# Swapping residues in a minibinder against a Burkholderia TonB domain

The target is a TonB C-terminal domain-containing protein from Burkholderia.

Target sequence: MPAATAGERPDDTTPHAMPDAGQTRVESPVSAAPAQPRFVAHPECALVTPDYPPQSLRTGEHGTALVELETDAAGRVIAARVVTGSGYPRLDAAAREAALASRCAPYLENGVRSPMRARVPITFNLDE

Starting binder: HSRRRYSIELLVTARPSGTYEEFLRRVRRFLEEAHRGKYDVYVEIVERVSPDRVLLRLTFRRRQ

Here is the predicted structure of the unmutated complex.
């Protein structure tokens, strides 16, 4: 389901687009998922907007962090790491923390809820 | 005099059933509530990367 939600906003802006598709197939054991979840190019996520670190505001730090997040089968973000940094550790940490606090719609692979990984850019800008 | 204004840009997947204006208004309202009214929030589409992927700019201006 294409979630027309503010799929990047925290809160329940449409956490899941589809009911559990495993109705007839019944609870597949999601606990057996392998260590390498599938990479999803267009995740439906309610991303938490990071706070701009106050020290970064004072010192003029800005840039873009590319964060890879990983979800469980329910769409909860269980891991996040910065794969391309913004140039400033404080901004990178803020972006990672926002990704960890975010939630995505359950990813469906052949109708089955599955873990996934995705990369999301987060840009910190300063206005004059 | 310090400026208390900044912005965050995020690429999102969105396919609003209504207008994009209404979608942006819901995002703005949500963010203002999430920050308990500390900021006036402005939400704009900077670029449409594809039919359902847009780059949003969220501008936060501190009240007071």
């Amino acid at each position: 389901m294409p979630a027309a939600t503010a799929g990047e906003r925290p809160d329940d802006t449409t956490p899941h687009a589809m009911p559990d598709a495993g109705q007839t197939r019944v609870e597949s054991p999601v606990s057996a998922a392998p260590a390498q979840p599938r990479f999803v190019a267009h995740p439906e996520c309610a991303l938490v907007t990071p706070d701009y670190p106050p020290q970064s505001l004072r010192t003029g730090e800005h840039g873009t962090a590319l964060v890879e997040l990983e979800t469980d089968a329910a769409g909860r973000v269980i891991a996040a790491r910065v794969v391309t940094g913004s140039g400033y550790p404080r901004l990178d940490a803020a972006a990672r923390e926002a990704a960890l606090a975010s939630r995505c719609a359950p990813y469906l692979e052949n109708g089955v809820r599955s873990p996934m990984r995705a990369r999301v850019p987060i840009t910190f800008n300063l206005d004059e | 005099h310090s400026r208390r204004r900044y912005s965050i840009e995020l690429l999102v997947t969105a396919r609003p059933s209504g207008t994009y204006e209404e979608f942006l208004r819901r995002v703005r309202r949500f963010l203002e509530e999430a920050h308990r009214g500390k900021y006036d929030v402005y939400v704009e589409i900077v670029e449409r990367v594809s039919p359902d992927r847009v780059l949003l700019r969220l501008t936060f201006r501190r009240r007071q």

Nothing here is measured in a lab: structures and outcomes alike are computed predictions.

## 1. H to Q at position 1, T to M at position 13

The binder bearing these swaps is predicted to engage the target more tightly than the starting design does. Position 1, in a loop, makes no steady contact either way. On the first strand, T13 hydrogen-bonds to the backbone of target P43, whereas the longer M13 rests against target E44. The pose shifts, and binder E9, L10 and L11 lose their packing against target T123, I122 and P121, so the contacts alone don't explain the gain. This variant becomes the working design.

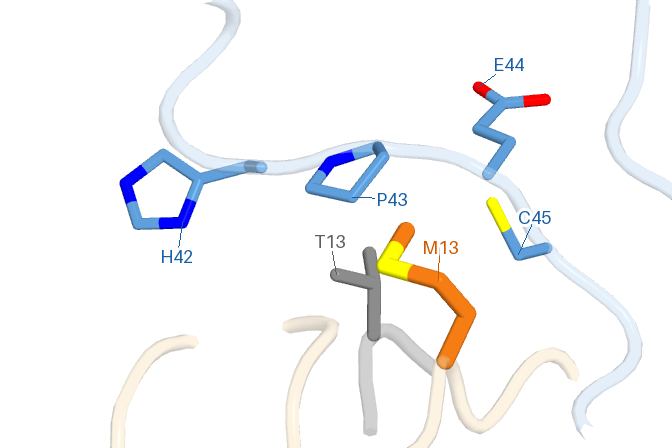
T to M at position 13 beside target H42 through C45, with the old side chain gray, the new one orange and target residues blue. The close-ups each come from a single predicted structure, whose polar contacts are dashed; the text goes by what most predictions agree on, which may be fewer bonds.

## 2. R to S at position 4, R to K at position 53

When you put these swaps into the binder, predicted affinity falls. Loop residue R4 only grazes target L57 and L126, while R53, on the third strand, lies against target H42 and hydrogen-bonds to it. The variant has no reliable pose, leaving the cause open. Neither swap is kept.

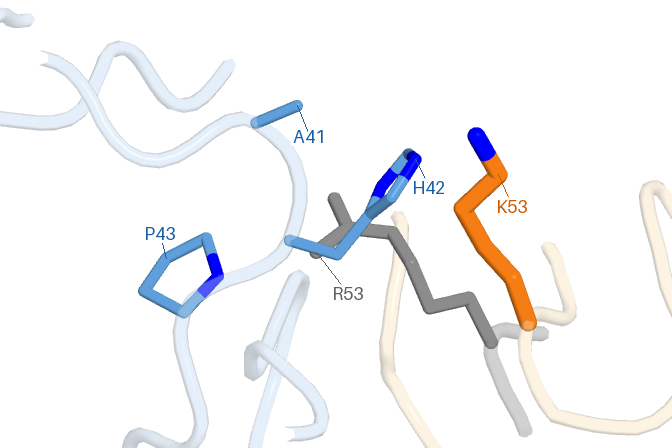
R to K at position 53 near target A41, H42 and P43.

## 3. Y to K at position 6

Introduced into this binder, the swap is a predicted setback for binding. Y6, on the first strand, packs against target Y52 and L57. Lysine may suit that hydrophobic patch poorly, though its placement is too uncertain to tell. Y6 stays.

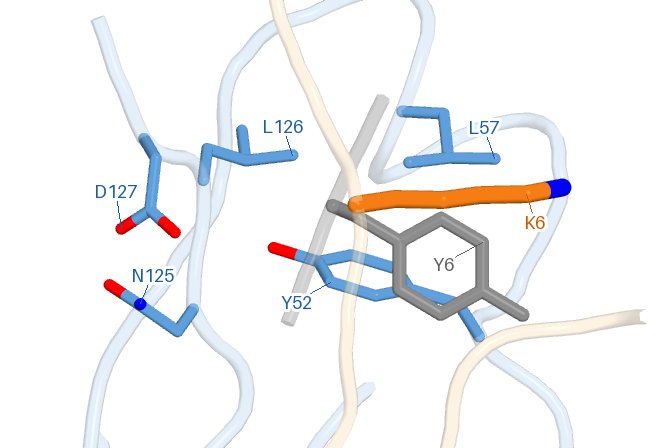
Y to K at position 6 near target Y52 and L57.

## 4. Y to F at position 6, L to F at position 58

This pair hurts modelled binding. It removes the hydroxyl from the ring touching target Y52 and L57, and enlarges a third-strand residue touching target T49. Without a dependable new pose, either could be responsible. Both are dropped.

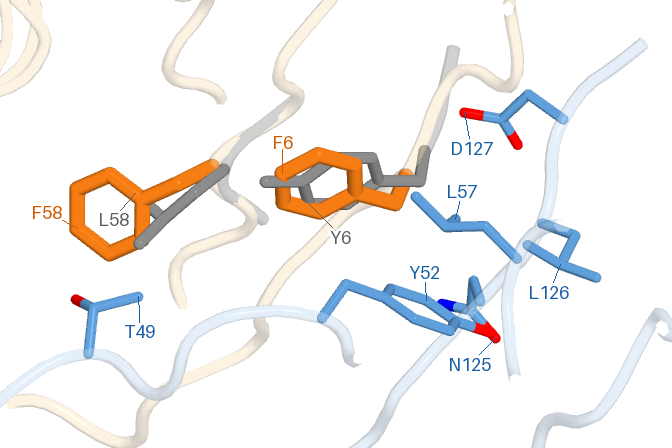
Y to F at position 6 and L to F at position 58, overlaid on the earlier pose near target T49, Y52 and L57.

## 5. E to L at position 9, H to I at position 35

The binder bearing these swaps is expected to engage the target far less tightly than the working design does. E9 pairs its backbone with target T123 and hydrogen-bonds to target N125; H35, on the helix, brushes target D51. Losing polar side chains may matter, but the variant cannot be placed confidently. It is discarded.

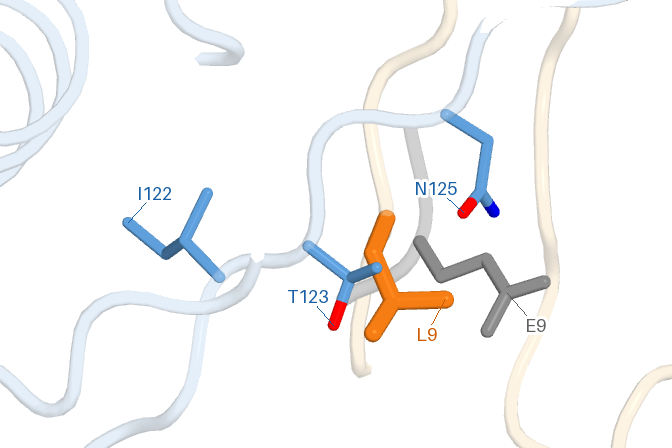
E to L at position 9, overlaid on the earlier pose near target I122, T123 and N125.

## 6. R to V at position 53

When you put valine here, predicted affinity rises. R53's contacts with target H42 give way to V53 packing against target E44. Binder L11 now meets target V120 and P121, and M13 forms a backbone hydrogen bond with target C45, although I8 leaves target T49. A compact, strand-friendly side chain may let the binder settle better in this background. V53 joins the working design.

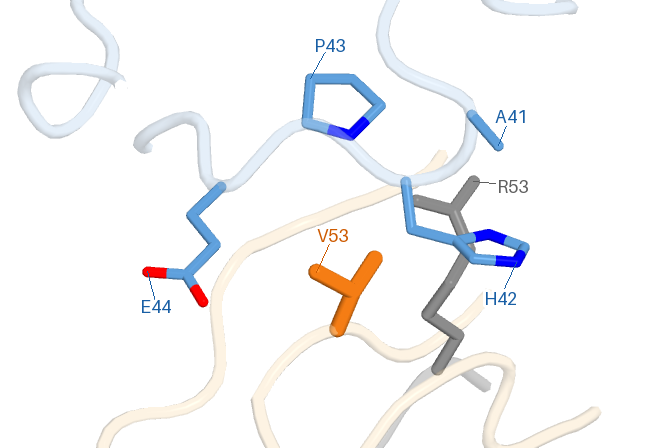
R to V at position 53 near target H42, P43 and E44.

## 7. L to P at position 11, L to E at position 31

Introduced together, these swaps are a large predicted improvement for binding. P11 keeps leucine's contacts with target V120 and P121 and adds L47, a nonpolar setting that plausibly suits its compact ring. On the helix, L31 scarcely reaches target T49, whereas E31 hydrogen-bonds to it. Binder R5 gains a backbone hydrogen bond with target D127, and I8 regains target T49 as L58 loses it. The credit can't be divided, and both swaps are carried forward.

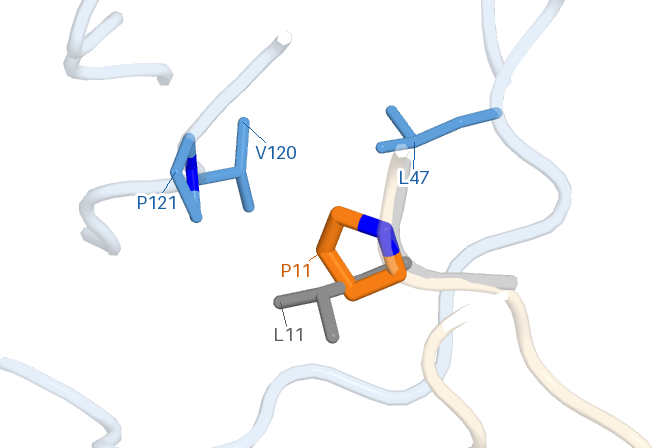
L to P at position 11 near target L47, V120 and P121.

## 8. P to L at position 11, M to P at position 13

This change hurts predicted binding. L11 loses target L47. P13 touches target C45 and A46 but lacks M13's packing against E44 and its backbone bond to C45, plausibly because proline has no amide hydrogen to donate. Binder R5's backbone bond to target D127 and R15's salt bridge to target E44 also go. P11 and M13 stay.

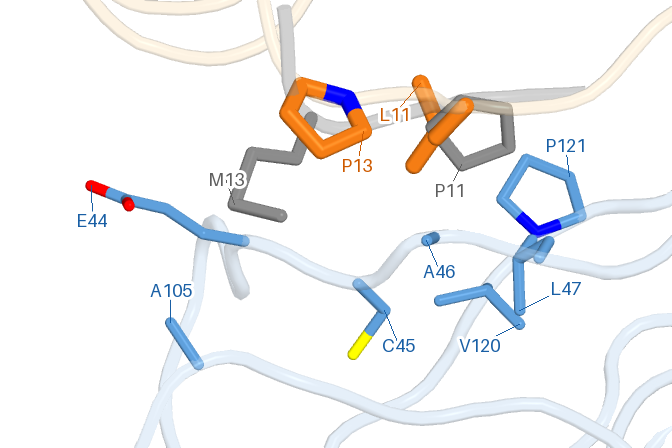
P to L at position 11 and M to P at position 13 near target E44 through L47, V120 and P121.

## 9. M to Q at position 13, Y to N at position 39

The binder bearing this pair is predicted to engage far less tightly than the working design does. Q13 touches target H42 instead of E44 and C45, giving up the backbone bond. Position 39, on the second strand, has no steady target contact either way, though removing its ring could disturb the binder's fold. Neither swap is kept.

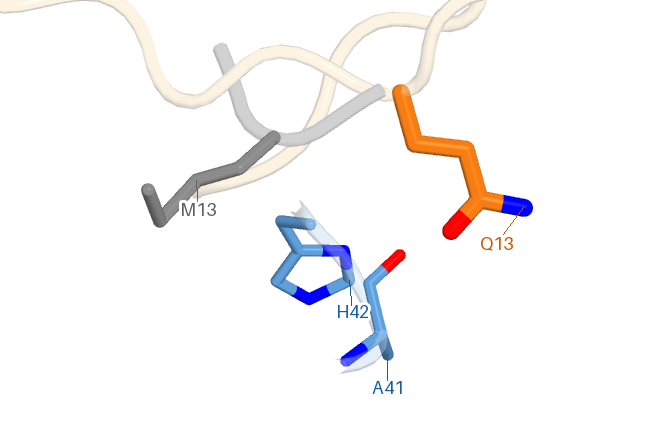
M to Q at position 13 near target A41 and H42, with the old binder overlaid on the new pose.

## 10. R to M at position 3, D to R at position 52

When you put these loop swaps in, predicted affinity holds. M3 reaches target L126, where R3 has no steady contact. R52 replaces a like-charge encounter with target E44 by a salt bridge, but binder R15 loses its own bridge to E44, perhaps cancelling the benefit. The working design is unchanged.

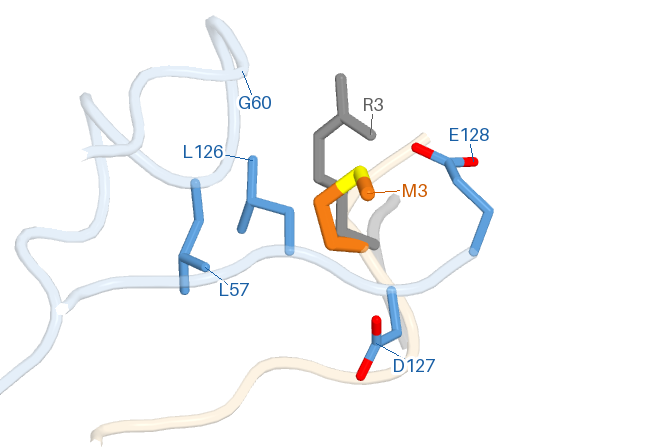
R to M at position 3 near target L57, L126 and D127.

## 11. P to Y at position 11, D to M at position 52

Introduced together, these swaps are a large setback for modelled binding. Y11 retains target P121 but loses L47 and V120, suggesting that the bulky ring fits poorly. M52 loses D52's contact with target E44, so it may share the blame. A new salt bridge from binder R61 to target D127 doesn't compensate, and both are dropped.

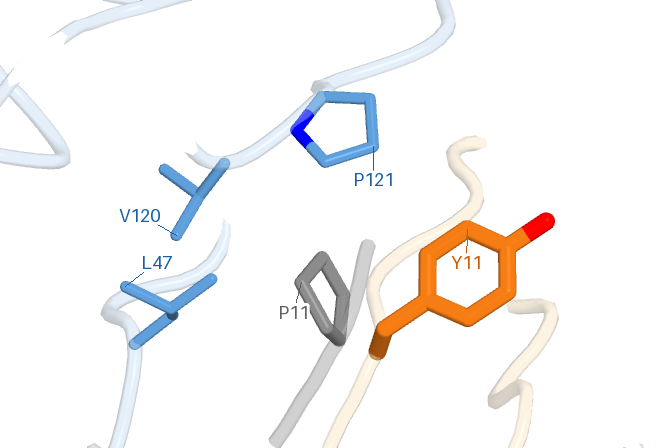
P to Y at position 11 near target L47, V120 and P121.

## 12. Y to E at position 6, V to R at position 53

This change is about neutral for predicted binding. E6 still lies against target Y52 and L57, so that contact needs no ring. R53 trades valine's packing against target H42 and E44 for a salt bridge to E44. Binder R4 also gains target L126, and R61 bridges to target D127. Opposing effects could be hidden here; neither swap is adopted.

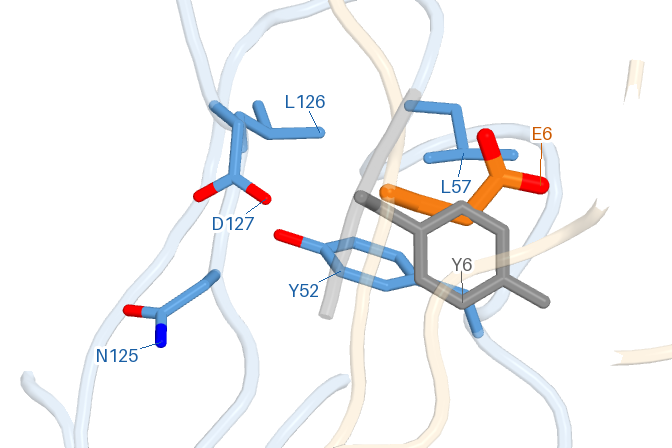
Y to E at position 6 near target Y52 and L57.

## 13. P to E at position 11

The binder bearing E11 is predicted to engage far less tightly than the working design does. It touches target P121 but loses L47 and V120, while binder M13 and R15 both lose target E44. This lone swap shows that position 11 matters, probably because a charge is unwelcome among these nonpolar residues. P11 stays.

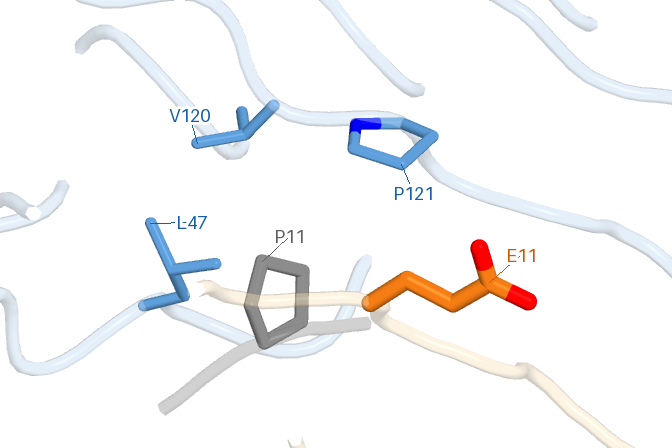
P to E at position 11 near target L47, V120 and P121.

## 14. S to Y at position 7

When you put tyrosine here, predicted affinity falls. Y7 preserves serine's backbone bond with target N125 and adds packing against N125 and D127, while binder R61 bridges to D127. However, P11 loses target V120, so the added bulk may unseat the strand further along. S7 stays.

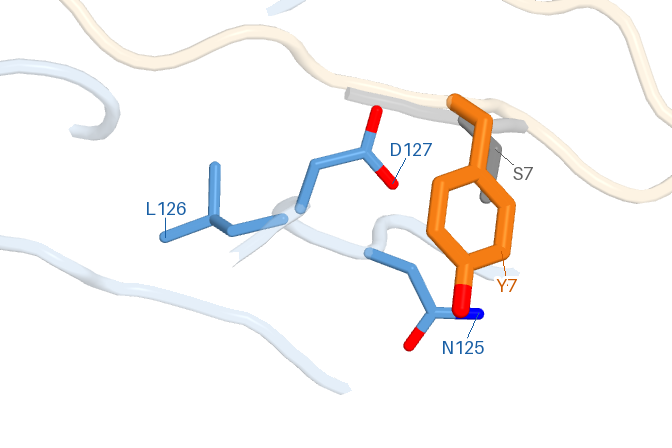
S to Y at position 7 near target N125, L126 and D127.

## 15. V to I at position 49, V to A at position 53

Introduced together, these swaps are a neutral change for computed binding. On the second strand, I49 still touches target H42 but lacks V49's backbone hydrogen bond to it. A53 loses valine's contacts with target H42 and E44, which therefore look dispensable. Both valines stay.

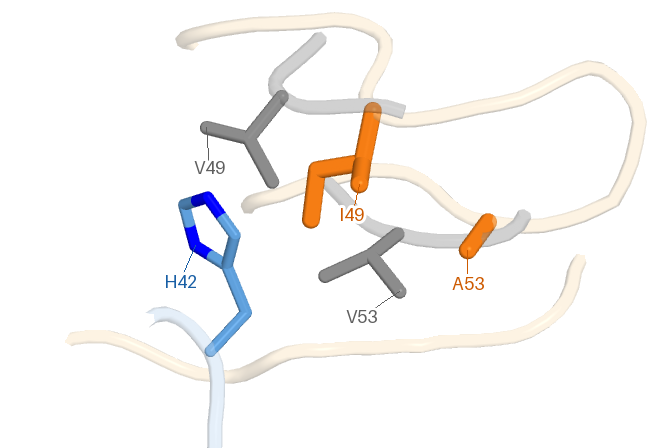
V to I at position 49 and V to A at position 53 near target H42, with the old binder overlaid on the new pose.

## 16. H to E at position 35, V to N at position 53

This pair badly hurts predicted binding. E35 loses histidine's faint contact with target D51, whose like charge may repel it. N53 packs against and hydrogen-bonds to target H42, as R53 does in the starting design, but leaves E44. The contacts don't clearly explain so large a loss. Both are dropped.

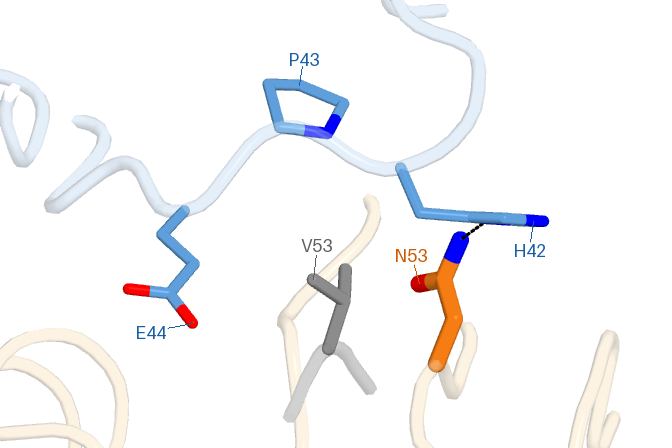
V to N at position 53 near target H42, P43 and E44.

## 17. Y to W at position 6

The binder bearing W6 is predicted to engage about as tightly as the working design does. The larger ring covers the same target residues, Y52 and L57, and binder R61 bridges to target D127 without evident benefit. Y6 stays.

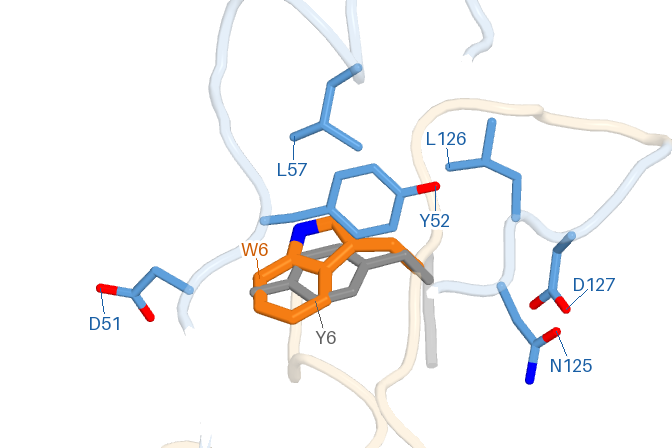
Y to W at position 6 near target Y52 and L57.

## The final design

The best design is variant 7: QSRRRYSIELPVMARPSGTYEEFLRRVRRFEEEAHRGKYDVYVEIVERVSPDVVLLRLTFRRRQ

It carries Q1, P11, M13, E31 and V53, has a confidently modelled interface, and is predicted to bind far better than the start.

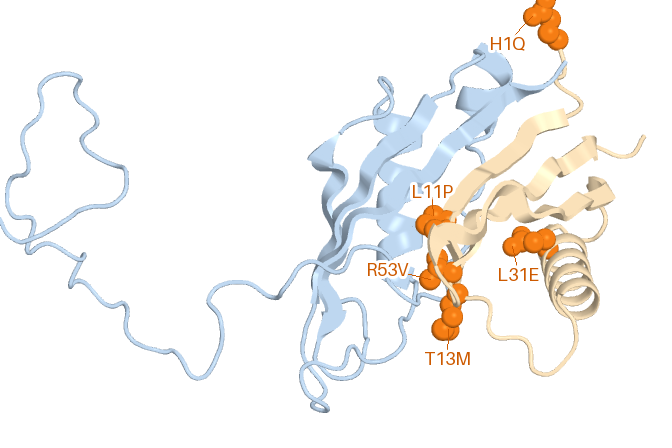
The final complex, with the target pale blue, the binder pale orange and side chains that differ from the start as orange spheres.

## What this target wants

The predictions favor a binder strand that pairs with the target's backbone: binder R5, S7 and E9 with target D127, N125 and T123, and binder M13 with target C45. Nonpolar side chains fill in between, with I8 against target T49, P50 and F124, and L10 against target L47.

They also favor compact, nonpolar proline at position 11, against target L47, V120 and P121. Every variant replacing it fares worse. Binder E31 offers target T49 a hydrogen-bond partner, though its contribution is never isolated.

Position 6 appears to need a side chain that reaches target Y52 and L57: tyrosine and tryptophan serve, as does glutamate alongside R53. Near target H42 and E44, valine at position 53 beats arginine in the only single-swap comparison, and alanine is tolerated alongside I49.

The predictions argue against glutamate at 11, lysine at 6 and tyrosine at 7 and, less directly, against losing the backbone bond at 13. New salt bridges to target E44 or D127 bring no net gain in variants 10, 12 and 17, so an extra contact is not enough reason to keep a swap.